The starting design was an 83-residue minibinder that laid its second and third helices against signal recognition particle 19 kDa protein from Methanococcoides burtonii. None of these binders was made or assayed; all structures and outcomes were computed.

Target: MREKGKLVIWPANLDKSRSRKGGRIISRKSSLEAPLLRELTAAAEKLNLNPEVEADKKYPRTWWESSGRILVDNNEAKTMVARKIAKTIKEARGG

Starting design: HKELLRRIMIKLYNKLKKEFDKLYKKLEKDLKSKKAQKEIDDFLDKNEDELDDIADELEDDYSIKDNFFDDIDYVTEYLIYVQ

Predicted structure:
Amino acid sequence: MREKGKLVIWPANLDKSRSRKGGRIISRKSSLEAPLLRELTAAAEKLNLNPEVEADKKYPRTWWESSGRILVDNNEAKTMVARKIAKTIKEARGG
Amino acid sequence: HKELLRRIMIKLYNKLKKEFDKLYKKLEKDLKSKKAQKEIDDFLDKNEDELDDIADELEDDYSIKDNFFDDIDYVTEYLIYVQ
């Protein structure tokens, strides 16, 4: 999804433990266990995506959790951006 | 052989895209309904492994960089996002 001309990226989008109907948008192989909002933010900064953090936003399918989300530059397809963020987090984790 | 597997995955991609486009066209009149959410959820559940296989095989391929996975994400989040 897009908001204010930016791409919306949720931790759920990169979460290996979620089904696609649960919000995962990249393959399980590309995904991460328990991705954190701060990890998404740091990866987006490293990728020069100018992230805006919205810590109080809740993913609609899991409204009972406060995961937050980031808004990033809309220069590429969202799934490509999500894969790059996930890869960057894996590298930061020592992967 | 890699070229054969790639051709198989591209055909599977095109098949699933056609199925998704038909589903979306059927549901576009009331995308916020529980019926629409269920039908999209069922499509995703049915094809989850295939979508992952397609993505893994064609991840850096320019032919899969097109719109399909993003269209799925857009419709799925739009269906559950309160405007």
């Amino acid at each position: 999804m897009r908001e204010k001309g930016k791409l919306v990226i949720w931790p759920a989008n990169l979460d290996k433990s979620r089904s696609r109907k649960g919000g995962r948008i990249i393959s399980r192989k590309s995904s991460l266990e328990a991705p954190l909002l701060r990890e998404l933010t740091a990866a987006a900064e490293k990728l020069n995506l100018n992230p805006e953090v919205e810590a109080d936003k809740k993913y609609p399918r899991t409204w009972w959790e406060s995961s937050g989300r980031i808004l990033v530059d809309n220069n590429e397809a969202k799934t490509m951006v999500a894969r790059k963020i996930a890869k960057t987090i894996k590298e930061a984790r020592g992967g | 052989h890699k070229e054969l597997l790639r051709r198989i995955m591209i055909k599977l991609y095109n098949k699933l895209k056609k199925e998704f486009d038909k589903l979306y066209k059927k549901l576009e009149k009331d995308l916020k309904s529980k019926k629409a959410q269920k039908e999209i959820d069922d499509f995703l559940d049915k094809n989850e492994d295939e979508l992952d296989d397609i993505a893994d095989e064609l991840e850096d391929d320019y032919s899969i960089k097109d719109n399909f996975f993003d269209d799925i994400d857009y419709v799925t989040e739009y269906l559950i996002y309160v405007q």

The binder presented an acidic face to a basic surface. On helix 2, D41, D45, E48 and D52 formed salt bridges among target R20, K21, R24, R28 and R61. In the following loop, E59 paired with target R83. On helix 3, D70 hydrogen-bonded to the target backbone, while D73 and E77 paired with target K78.

## Mutant 1

Changing the binder from D to L at position 56, D to S at 70 and Y to V at 81 gave a poorer predicted binder than the start. L56 still touched target K29 but could not keep the hydrogen bond to S27. S70 lost the aspartate's bonds to the backbone of target K78 and T79, while V81 stayed against target M1. The missing hydrogen bonds were the likeliest cost.

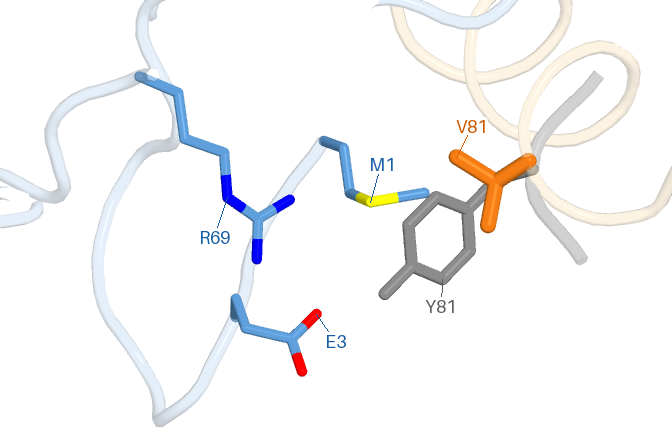
Y to V at position 81 near target M1, E3 and R69, with the old side chain gray, the new one orange and target residues blue. Here and below, any dashes link polar atoms that lie close in one sampled model; the description keeps to bonds found in a majority of the models.

## Mutant 2

L to E at position 44, D to W at 52 and F to S at 69 were computed to be highly unfavorable. Originally, L44 had rested on target R20 and K21, F69 had met target T79, and D52 had bridged target R20, R24 and R28. The mutant could not be placed reliably, so its contacts were unknown. Putting a bulky, neutral ring among those arginines plausibly hurt.

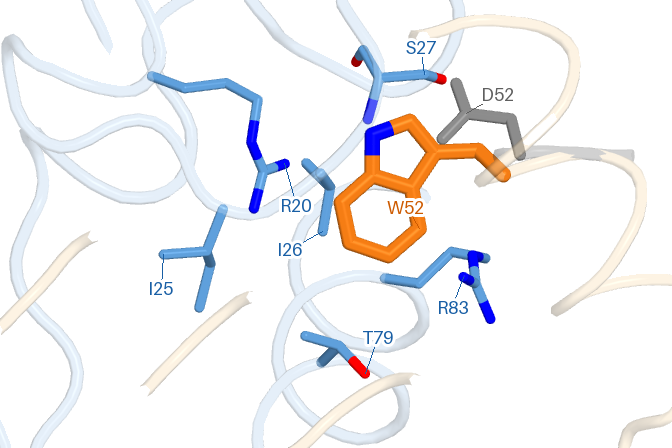
D to W at position 52, with the old binder overlaid on the new pose, near target R20, S27 and R83.

## Mutant 3

E to D at position 59 left the score essentially level. The shorter acid kept the salt bridge to target R83, suggesting that reach mattered little here. The starting design remained the current lead.

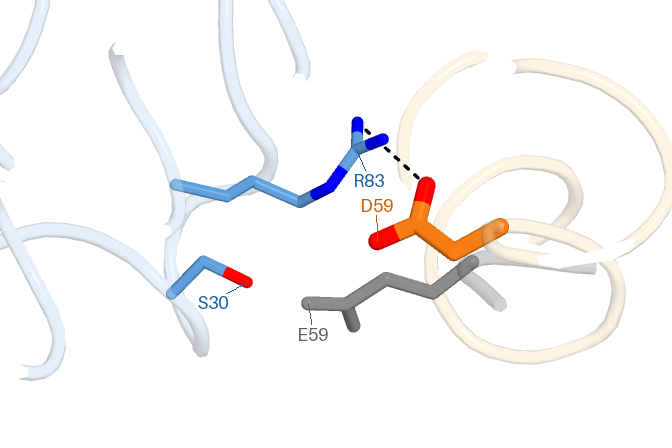
E to D at position 59, with target S30 and R83.

## Mutant 4

L to E at position 12, E to D at 59 and F to Y at 69 were together computed to be neutral. Position 12 lay outside the interface, and Y69 sat on target T79 as phenylalanine had. D59 now only grazed target R83, a loss perhaps offset by new bonds from E48 and D52 to the target backbone.

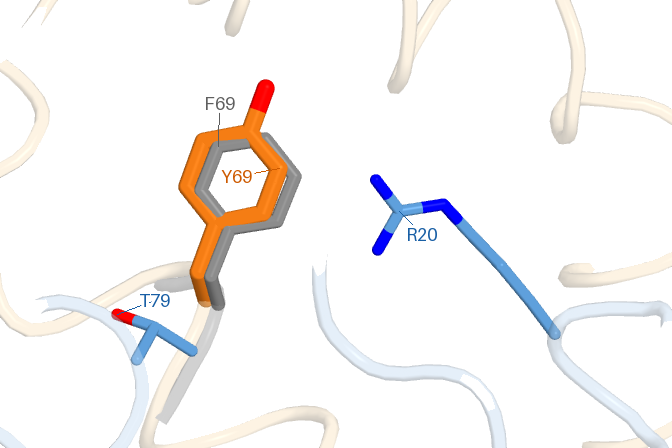
F to Y at position 69, with target R20 and T79.

## Mutant 5

The calculation favored K to R at position 2, E to G at 59 and F to L at 69, and this mutant became the current lead. Position 2 made no lasting target contact either way. G59 replaced the salt bridge to target R83 with a hydrogen bond from its own backbone, L69 only brushed target T79, and Y62 settled against target M80. Glycine may have let the loop adjust, but the contacts did not clearly explain the gain.

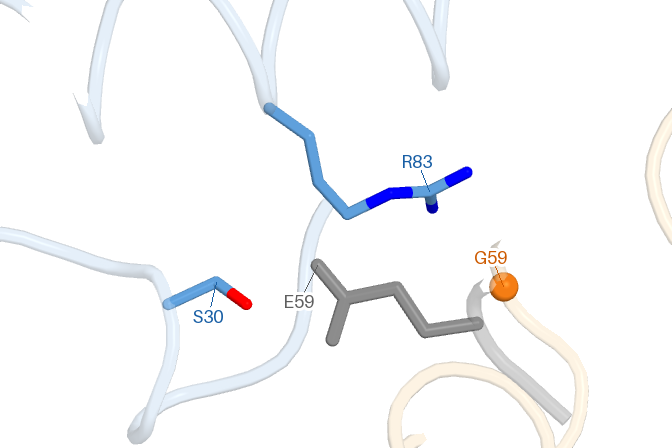
E to G at position 59, with target S30 and R83.

## Mutant 6

Q to E at position 37 was slightly superior by the score and was carried forward. The glutamine had lacked a stable partner, whereas glutamate formed a salt bridge with target R61. The two side chains are similar in size, so the added charge probably supplied the benefit.

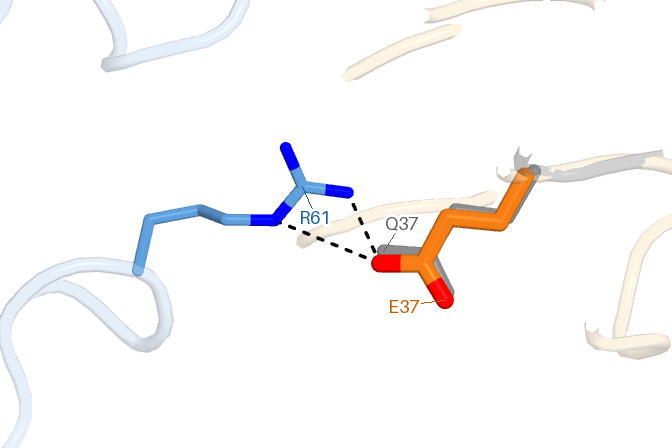
Q to E at position 37, with target R61.

## Mutant 7

E to Q at position 37, D to Y at 41 and A to E at 55 made binding less likely, by the model. Positions 37 and 41 both lost their salt bridges to target R61, and L44 and D45 lost packing against target K21. E55 reached target R20 and R83 with new salt bridges, but apparently could not compensate.

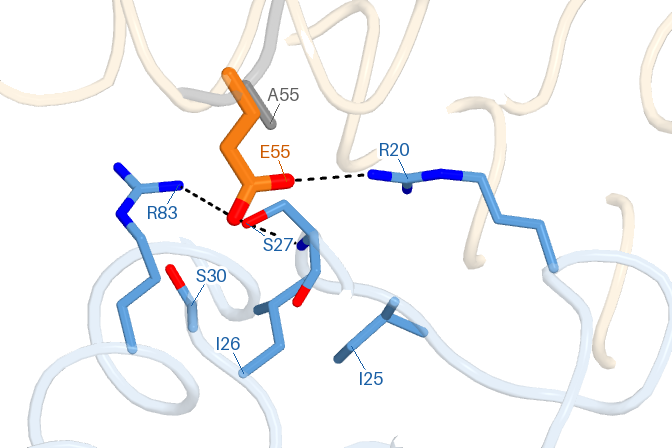
A to E at position 55, with target R20, I26, S27 and R83.

## Mutant 8

L to K at position 12, A to D at 55 and K to F at 65 produced a better predicted binder, which became the current lead. Where alanine had scarcely reached the target, D55 bridged target R20 and R83 and bonded to the backbone of S27. D66 also engaged target T79, M80 and R83. Positions 12 and 65 had no persistent target contact before or after, but indirect effects were possible, so D55 could not take sole credit.

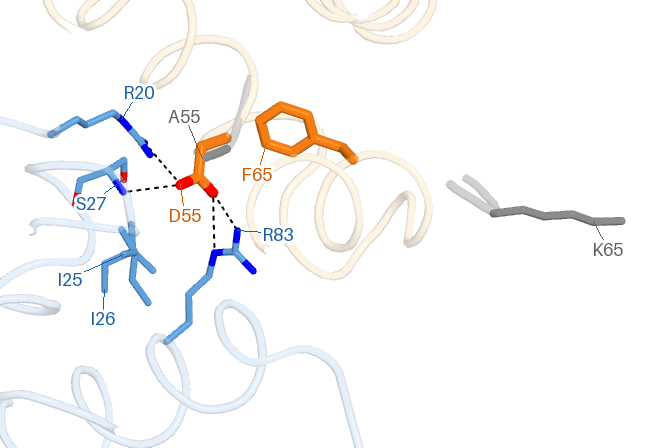
A to D at position 55 and K to F at 65, with target R20, S27 and R83.

## Mutant 9

D to E at position 55 made no real difference to the score, so aspartate stayed. Glutamate kept the same salt bridges and backbone bond, and added packing on target I26. The site seemed to accept either length of acid.

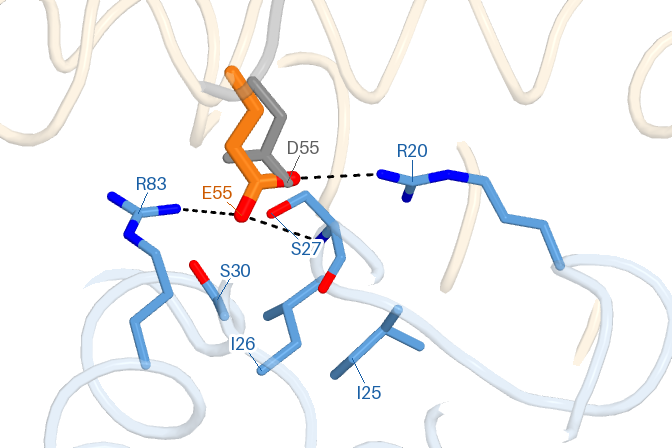
D to E at position 55, with target R20, I26, S27 and R83.

## Mutant 10

D to E at position 53, D to A at 55 and I to Y at 80 gave a comparable predicted binder and were not kept. Position 53 remained off the interface, and A55 gave up the bridges to target R20 and R83. Unlike the isoleucine, Y80 leaned on target P60 and R61, hydrogen-bonding to R61 and the K21 backbone. Either gain and loss cancelled, or the acid at 55 mattered less than its contacts suggested.

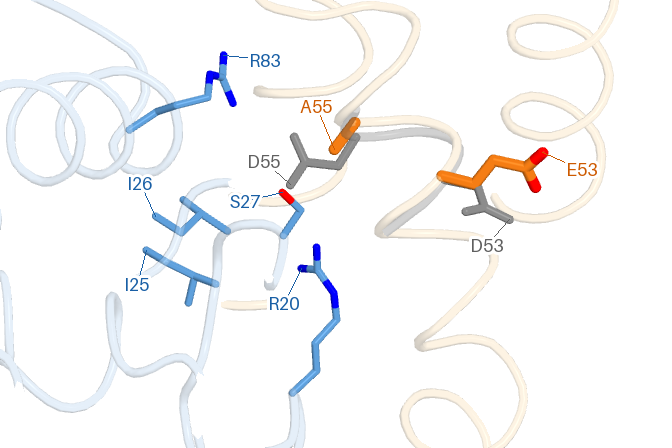
D to A at position 55 and D to E at 53, with target R20, S27 and R83.

## Mutant 11

I to V at position 64, D to S at 66 and E to S at 77 were disfavored by the calculation. Position 64 stayed clear of the target. S66 held target R83 by a hydrogen bond instead of a salt bridge, and D60 lost its own bridge to that arginine. S77 touched target M1 in place of bonding to Y59. Neutral serines probably suited this basic surface less well.

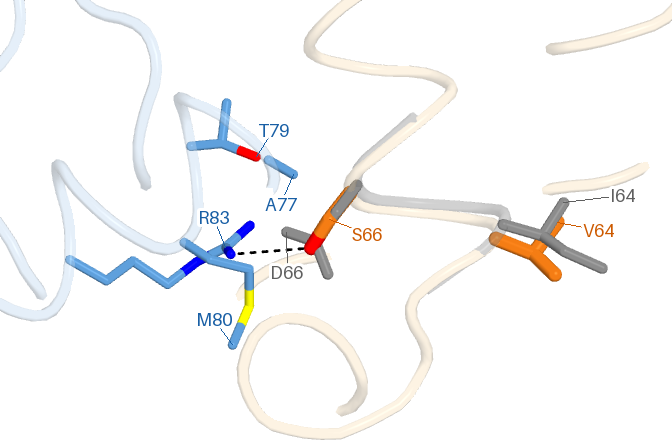
D to S at position 66 and I to V at 64, with target T79, M80 and R83.

## Mutant 12

D to E at position 56, D to L at 73 and I to M at 80 proved far inferior by the score. E56 lay against target S27 without the former hydrogen bond, and binder position 80 remained disengaged. L73 still touched target I25 but lost the salt bridge to K78. Depriving that lysine of its countercharge may have been the main penalty.

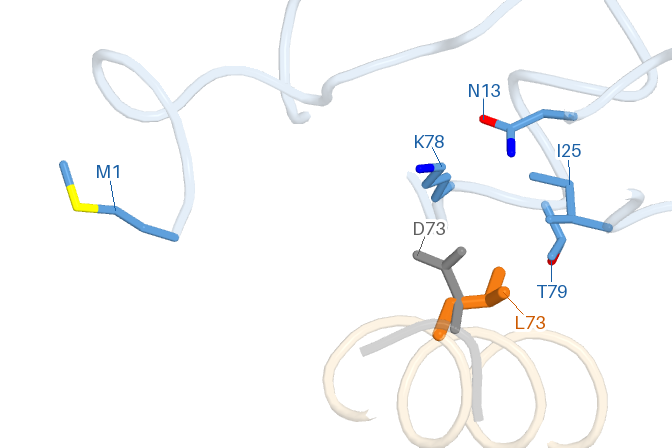
D to L at position 73, with target I25, K78 and T79.

## Mutant 13

E to D at position 48, E to Y at 77 and Y to I at 81 were computed to be unfavorable. D48 kept the bridges to target R24 and R28 and added one to R20. However, Y77 lost the hydrogen bond to target Y59, and I81 lost a faint contact with target P60, making helix 3 the likelier source of trouble.

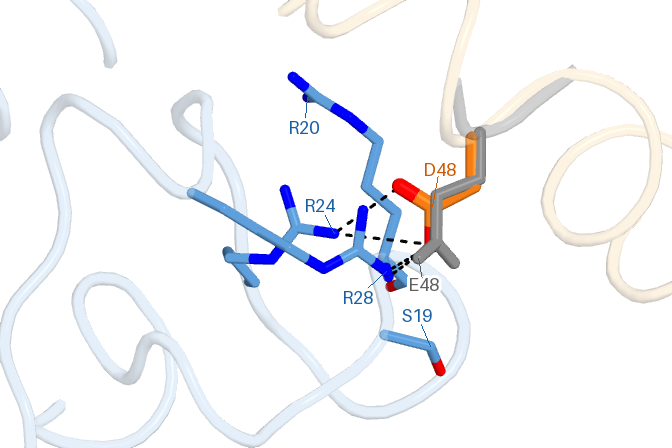
E to D at position 48, with target S19, R20, R24 and R28.

## Mutant 14

With E to D at position 37, L to W at 44 and N to F at 67, the mutant was far less likely to bind, by the model. The shorter D37 no longer bridged target R61, and F67 lost a light touch on target A77. W44 spread from target K21 onto R20, the binder shifted, and D55 lost its bridge to that arginine. Tryptophan's bulk may have displaced helix 2.

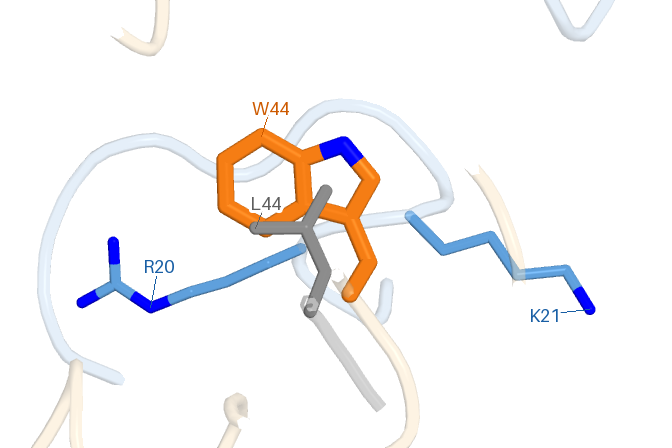
L to W at position 44, with target R20 and K21.

## The final design

Mutant 8 was the best overall, a far better predicted binder than the start. It carried the substitutions from mutants 5, 6 and 8, and its interface was modelled with confidence.

Final design: HRELLRRIMIKKYNKLKKEFDKLYKKLEKDLKSKKAEKEIDDFLDKNEDELDDIDDELGDDYSIFDNFLDDIDYVTEYLIYVQ

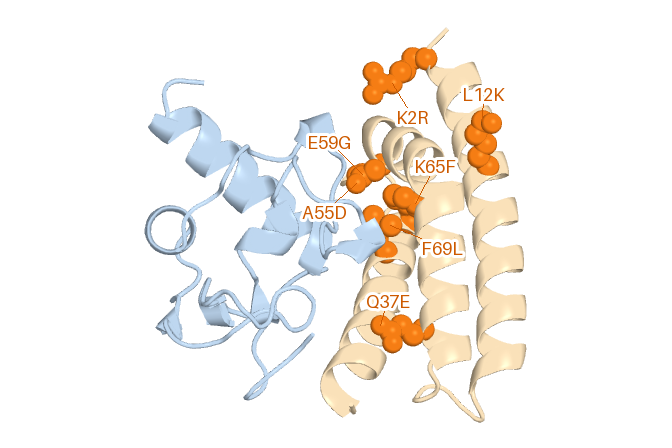
The final complex, with the target pale blue, the binder pale orange and side chains differing from the start as orange spheres.

The predictions favored acids matched to the target's arginines and lysines. On helix 2, these were E37 and D41 for target R61, D45 for target K21, and E48 and D52 around target R20, R24 and R28. Either acid fitted position 55, though alanine was tolerated alongside Y80. Further along, D60 and D66 served target R83, and D73 served target K78.

The favored design also kept hydrogen bonds from D56 to target S27, D70 to the target backbone and E77 to target Y59, with leucines packing at 44, 51 and 69. The calculations argued against tryptophan at 44 or 52, and against removing the acids at 37, 41, 56, 66, 70, 73 and 77, although only position 37 among these was changed on its own.